Researcher: The target is ubiquinone-binding protein from Fastidiosibacteraceae: MTTIHRTALVEYSAKEMYDLVNDIDKYPQFLPMCQAVEVHMHTETEAEATLKIAKGGVKIDFGTHNDMIPNKEIKIRLIKGPFKRLLGVWHFIPLNDKACKVTLDLEFEFSSKVMALALGVVFNTLANTMLDAFCKRAKTVYGAEAV

The starting nanobody, numbered sequentially along its chain, is: EVQLVESGGGVVQPGGSLRLSCAASGFTFSDHPMYWYRQAAGIERELIASITDEGLTNYVDSVKGRFTISRDNSENTMYLQMNSLRAEDTGLYYCAKLRDVTIISAEDFGDGNIVWGQGTLVTVSS

A model of the two together, with the target as the first chain:
């Protein structure tokens, strides 16, 4: 079982950061390693998608189901992939109207020790850099140059 | 065609060292992770070490601290430095590359999706 906890304080509202994380179709535009996304369903409170990850000749597809509380929380669970278990929670906590605290908590276990040995570095890199990528994306979408 | 050729095996006393090499051809070596497996008599091949295209490494507990995987992308060669060898390290050592497949489950990382070398024999005995 691997656990990851990441936190960022950003000068963007909770809604703005929630909207970035919830805009799954755009992930290939800015997330390193994300080659493509297939969104199967996306309502205000639920989403299902397959993320296609590639790094250094390794290609991984994994499918997730998200349960959302708009502007507050995105819970992620696995529906397919090389994992025995994967659970994630994004929280978007307002500091004021123009700033928030964003947290990502991930728990995962690969389906075997062979998978962990073979793929662990690739997925750990994705998991550890994902919040930073969203923070950089916020600058592009909401900054003065993003008109 | 992808080809992997191991070398450097031999007979060594317990506590000794060996360095294995894997010469690779038929693909862009620098873009791919590489793997070492070993196989003791009567046992399935065991993945023991991995190295990413960028040089990040991982090991099974039984070899951690004794074995070092490395690569030289300019020579299309992967290495396994084996120190403090034990009788239990005796076996056939293979380098391996994953075929260009998408991994969705553990079965996708099975023998049918792995390119193997011929193996090089390591014998640890006194």
């Amino acid at each position: 079982m691997t656990t990851i906890h990441r936190t960022a304080l950003v000068e963007y509202s909770a809604k703005e950061m929630y909207d970035l994380v919830n805009d799954i179709d755009k992930y290939p535009q800015f997330l390193p390693m994300c080659q493509a996304v297939e969104v199967h369903m996306h309502t205000e409170t639920e989403a299902e998608a397959t993320l296609k990850i590639a790094k250094g000749g390794v290609k991984i597809d994994f499918g997730t189901h998200n349960d959302m509380i708009p502007n507050k929380e995105i819970k992620i669970r696995l529906i397919k992939g090389p994992f025995k278990r994967l659970l994630g929670v994004w929280h978007f906590i307002p500091l004021n109207d123009k700033a928030c605290k964003v947290t990502l908590d991930l728990e995962f276990e690969f389906s075997s020790k062979v998978m962990a040995l073979a793929l662990g570095v690739v997925f750990n890199t994705l998991a550890n850099t994902m919040l930073d990528a969203f923070c950089k994306r916020a600058k592009t979408v909401y900054g003065a140059e993003a008109v | 065609e992808v080809q992997l050729v191991e070398s450097g095996g031999g007979v060594v006393q317990p506590g000794g060292s060996l360095r294995l090499s894997c010469a690779a051809s038929g693909f862009t070596f620098s873009d791919h992770p590489m793997y070492w497996y070993r196989q003791a008599a009567g046992i399935e091949r065991e993945l023991i070490a991995s190295i990413t295209d960028e040089g990040l490494t991982n090991y099974v507990d039984s070899v951690k601290g004794r074995f070092t995987i490395s690569r030289d992308n300019s020579e299309n060669t992967m290495y396994l430095q084996m120190n403090s060898l034990r009788a239990e390290d005796t076996g056939l050592y293979y380098c391996a590359k994953l075929r260009d497949v998408t991994i969705i489950s553990a079965e996708d990382f099975g023998d049918g999706n792995i390119v193997w070398g011929q193996g090089t024999l390591v014998t640890v005995s006194s």

Modeller: All structures and binding changes here are computational predictions, not observations.

Researcher: Could N58->V, T102->F and I103->D give the binder a tighter hold?

Modeller: No, the predicted hold is looser. Originally, binder N58 rests on target L117 and binder T102 on target K59 and D61. Binder I103 touches target L119 and forms backbone hydrogen bonds with target K59 and D61. The variant cannot be placed reliably, and no single mutation can be blamed.

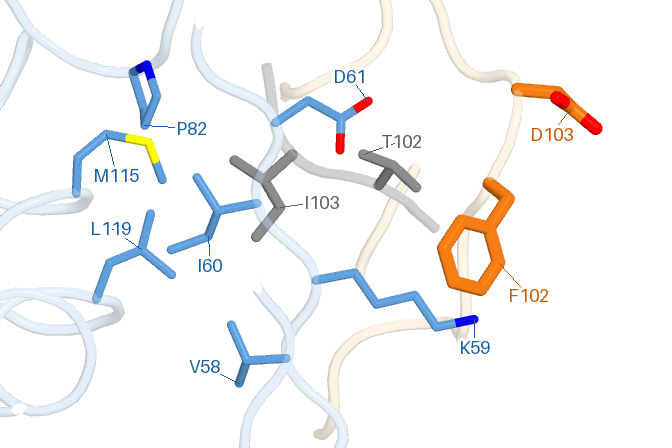
I103->D and T102->F overlaid on the earlier pose near target K59, D61 and L119, with old side chains gray, new ones orange and target residues blue. Dashes in these pictures mark polar contacts in a single prediction; the text goes by what most predictions agree on, which may be fewer bonds.

Researcher: Is the E54->W, T102->H variant stronger or weaker than the starting design?

Modeller: Weaker, by prediction. Tryptophan cannot keep the salt bridge from CDR2's E54 to target K55, and histidine adds bulk beside target K59 and D61. Either could matter, but the pose is uncertain.

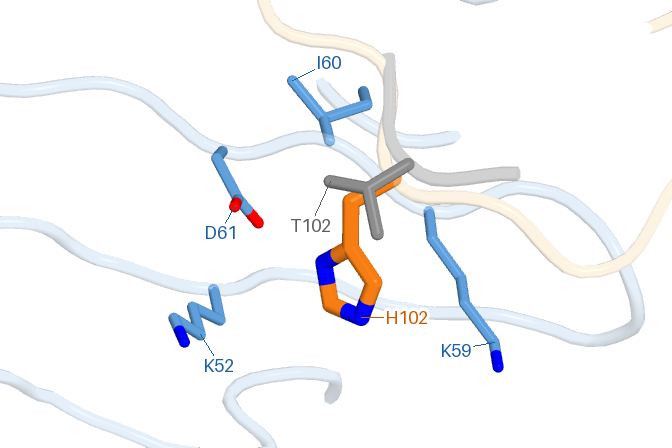
T102->H near target K52, K59 and D61.

Researcher: I need a binder at least as good as the current lead. Does F109->N clear that bar?

Modeller: No, it is predicted to fall short. F109 in CDR3 covers V114, M115 and A118 on a target helix. No dependable pose emerges, but a small polar amide probably suits that greasy patch poorly.

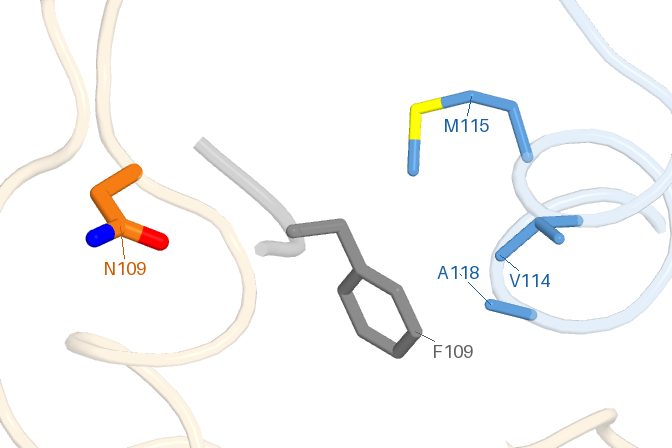
F109->N overlaid on the earlier pose beside target V114, M115 and A118.

Researcher: Do E54->Y and F109->M make this a weaker binder?

Modeller: Yes, weaker in the model, with no trustworthy placement. The binder gives up both a charge facing target K55 and a ring against the target helix. Methionine is hydrophobic, but this pair cannot show whether it would suffice alone.

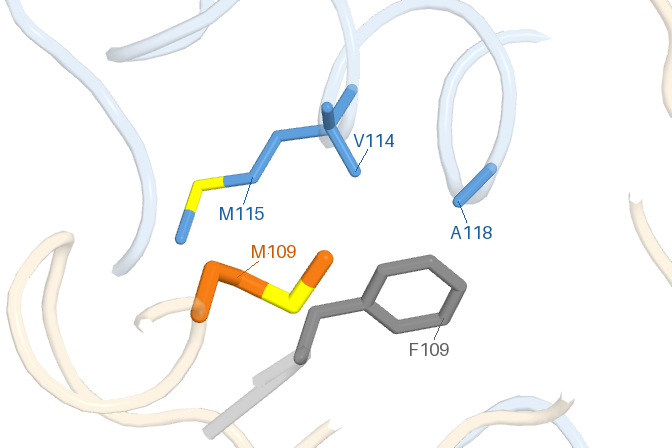
F109->M beside target V114, M115 and A118.

Researcher: Give me a call on I104->T: keep, cut, or indifferent?

Modeller: Indifferent; predicted binding is flat, so I104 stays. Either side chain at this CDR3 position only grazes target D61, G81 and P82, suggesting a peripheral role. New contacts elsewhere, including binder H32 with target G57, bring no net benefit.

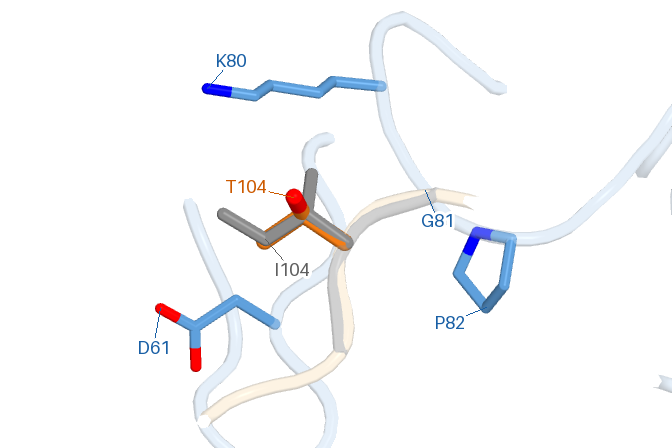
I104->T near target D61, K80, G81 and P82.

Researcher: Is complex formation favoured or disfavoured by I103->R?

Modeller: Strongly disfavoured, the model says. Binder I103 sits against target L119 where CDR3 pairs with a target strand. A charge probably fits badly there, consistent with the earlier aspartate variant, though neither has a reliable pose.

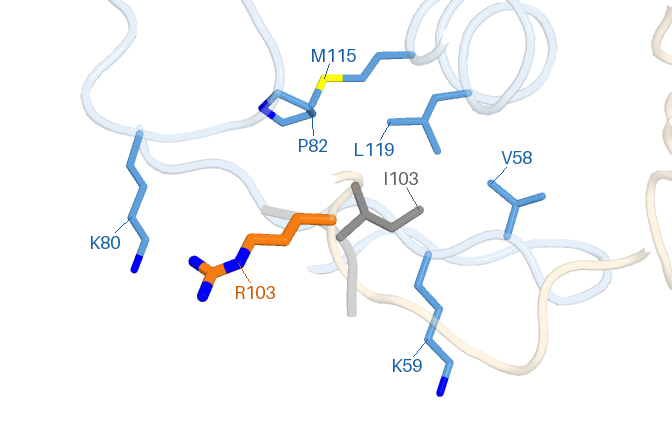
I103->R near target K59, M115 and L119.

Researcher: Could H32->Y, P33->F and A106->E tighten the hold?

Modeller: Yes, the predicted hold is far tighter, and this becomes the current lead. In CDR1, P33 touches only target V58, whereas F33 also reaches target K55, G56 and V122. It hydrogen-bonds to the target G56 backbone too, plausibly using the amide hydrogen that proline lacks. Binder Y32 settles against target G57, and binder E106 keeps alanine's contact with target M115 while hydrogen-bonding to target S112. The credit belongs to the three together.

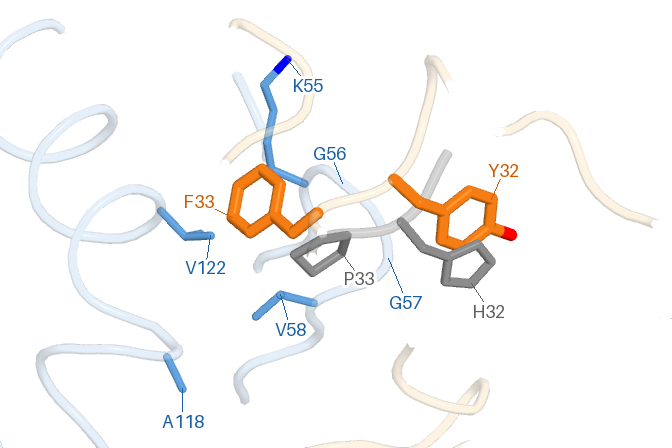
P33->F and H32->Y beside target G56, G57, V58 and V122.

Researcher: Which describes I103->V: stronger than the current lead, or weaker?

Modeller: Neither; it is expected to bind equivalently, so I103 stays. Valine preserves the backbone bond to target K59 and the contact with target L119, and also meets target M115. Either branched hydrophobic residue appears to serve.

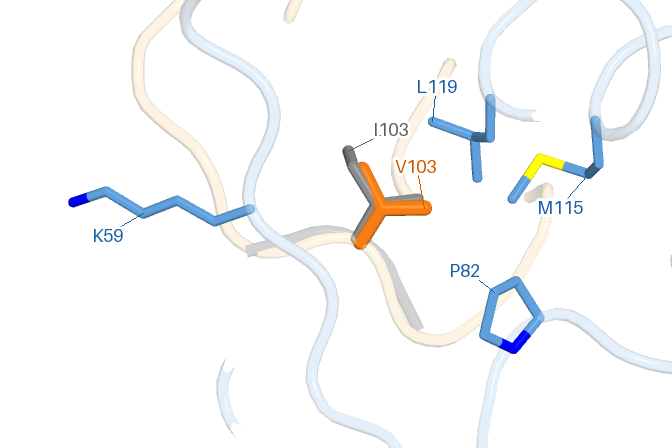
I103->V near target K59, M115 and L119.

Researcher: Does the Y35->F, N58->Q, L98->K variant at least match the current lead?

Modeller: No, it falls far short in the prediction. Binder F35 still touches target A118 but lacks the hydroxyl that bonds to its backbone. Binder K98 loses leucine's contact with target V58. Binder Q58 extends beyond target L117 to G120 and V121, apparently without compensating.

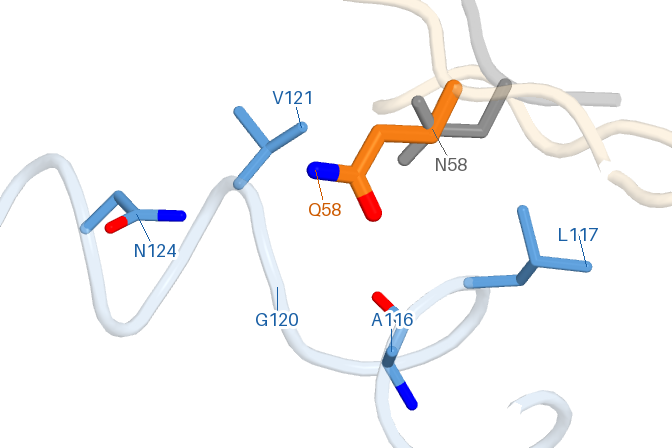
N58->Q beside target L117, G120 and V121.

Researcher: Might D53->E with R99->K weaken the binder?

Modeller: No, it is predicted to be stronger, and both mutations carry forward. Binder E53 retains aspartate's salt bridge to target K55, and its longer side chain now lies against that lysine. Binder R99 only brushes target G57, and K99 makes no lasting contact. That points to glutamate, though it is not tested alone.

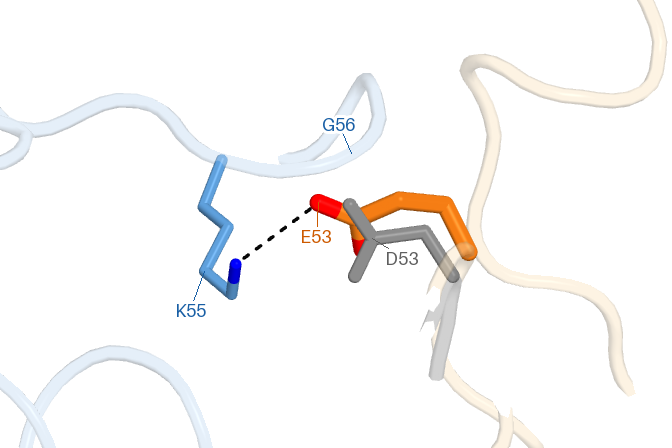
D53->E beside target K55 and G56.

Researcher: D100->S with T102->E: keep, cut, or indifferent?

Modeller: Cut; computed binding worsens. Serine forfeits binder D100's salt bridge to target K59. Binder E102 gains one to target K52, but puts negative charge beside target D61. The lost bridge and the repulsion may outweigh the gain.

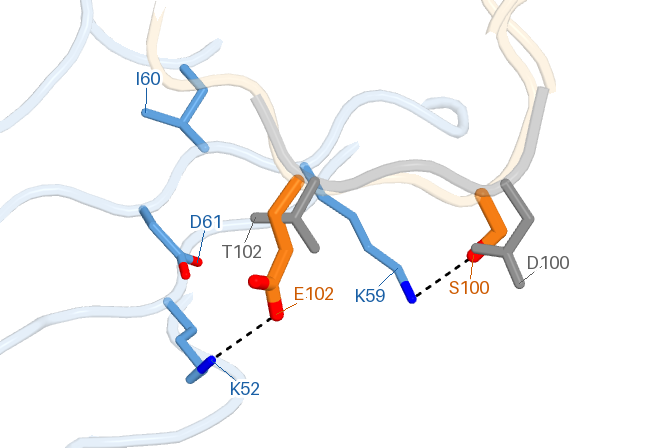
T102->E and D100->S near target K52, K59 and D61.

Researcher: Does T52->A favour or disfavour complex formation?

Modeller: Formation is favoured in the model, and A52 joins the current lead. Alanine has less contact with target V121 than threonine does, but binder L56 now reaches that valine and binder E53 meets target G56. The smaller side chain may let CDR2 settle closer.

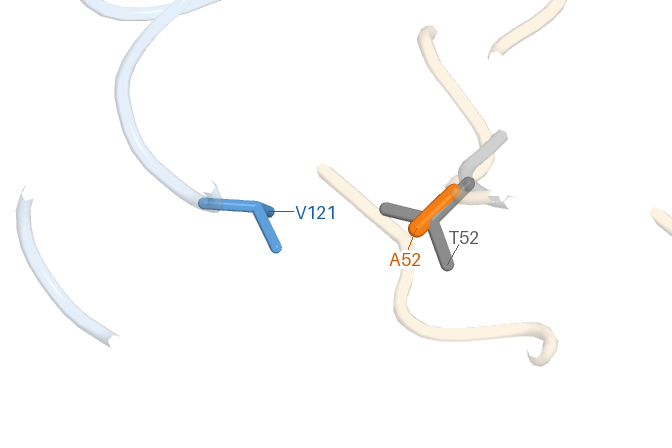
T52->A beside target V121.

Researcher: Could F33->I, E53->D and N58->G give a tighter hold?

Modeller: No, a far looser one is predicted. Binder I33 keeps the backbone bond to target G56 but loses target K55 and V122. Binder D53 keeps its salt bridge without glutamate's packing, and binder G58 scarcely reaches target L117. The polar bonds survive, so lost packing is the likely cost.

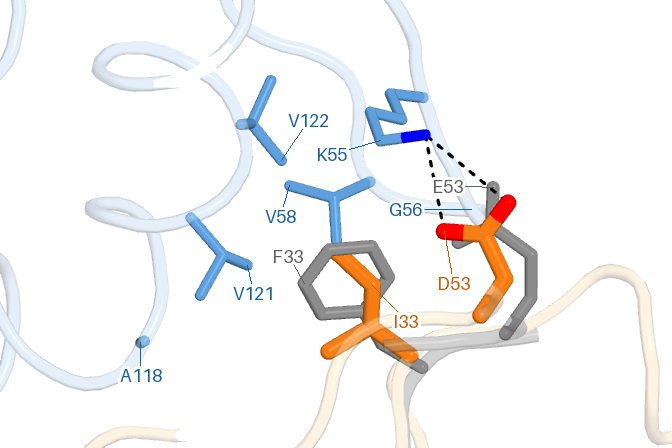
F33->I and E53->D near target K55, G56, V58 and V122.

Researcher: Is T102->K a stronger or weaker binder than the current lead?

Modeller: Much weaker, as modelled. Lysine gains a salt bridge to target D61, but loses threonine's contact with target K59 and approaches the positive target K52. Binder D100 also loses its bridge to target K59. Amid these mixed charges, a long side chain of either sign seems to meet repulsion.

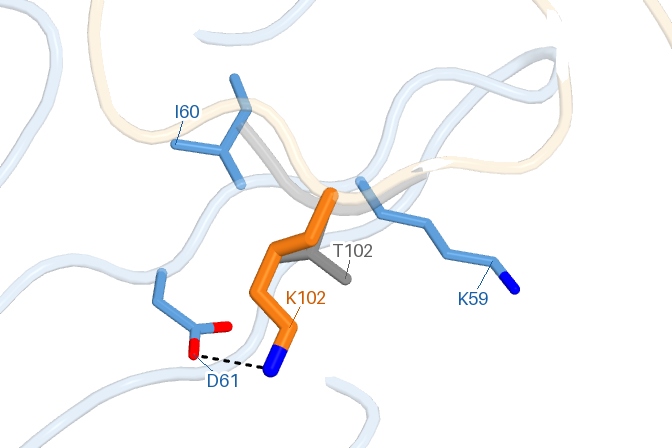
T102->K beside target K59, I60 and D61.

Researcher: Does F33->H with N58->A clear the bar set by the current lead?

Modeller: No, its predicted binding falls short. Binder H33 retains the backbone bond to target G56 and contact with target V58, but loses target K55, V121 and V122. Binder A58 only skims target L117. Either loss could contribute.

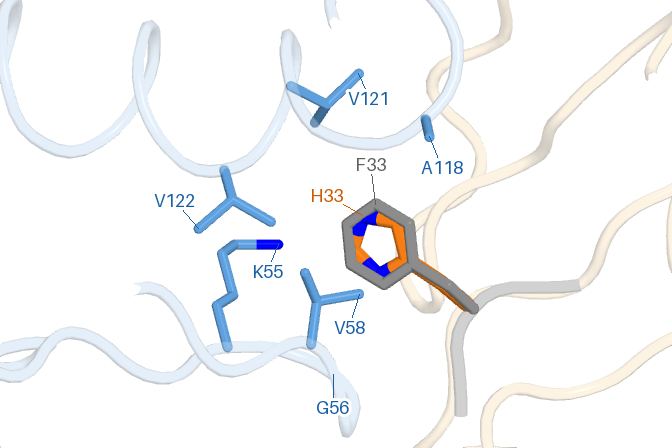
F33->H near target G56, V58, V121 and V122.

Researcher: Which design is best overall?

Modeller: The one carrying H32->Y, P33->F, T52->A, D53->E, R99->K and A106->E, predicted to bind far better than the start, with a confidently modelled interface: EVQLVESGGGVVQPGGSLRLSCAASGFTFSDYFMYWYRQAAGIERELIASIAEEGLTNYVDSVKGRFTISRDNSENTMYLQMNSLRAEDTGLYYCAKLKDVTIISEEDFGDGNIVWGQGTLVTVSS

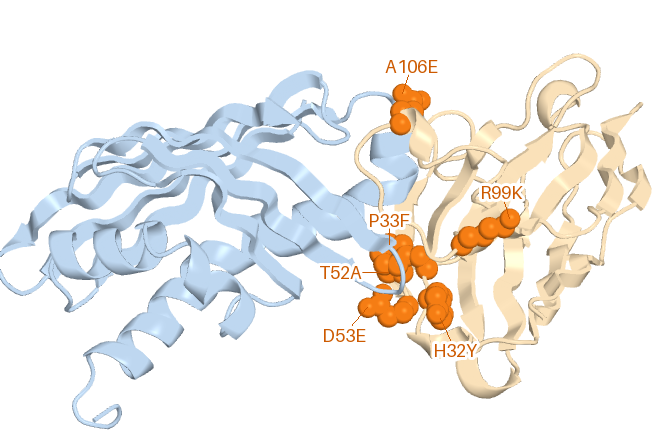
The final complex, with the target pale blue, the binder pale orange and the mutated side chains as orange spheres.

Researcher: What does this target want from a binder?

Modeller: The predictions favour hydrophobic cover of the target helix and neighbouring V58: phenylalanine at binder 33 and 109, isoleucine or valine at 103, and probably leucine at 98. Binder Y35 and S50 hydrogen-bond to the helix backbone, while binder N58 rests on target L117. Acidic binder residues 53, 54 and 100 pair with target K55 and K59. Alanine suits binder 52, and compact, neutral threonine suits 102.

They disfavour charge at binder 102 or 103 and a small polar residue at 109. Replacing the binder's F33, shortening N58, or removing Y35's hydroxyl or those acidic groups also looks costly, though that evidence comes only from combined mutations.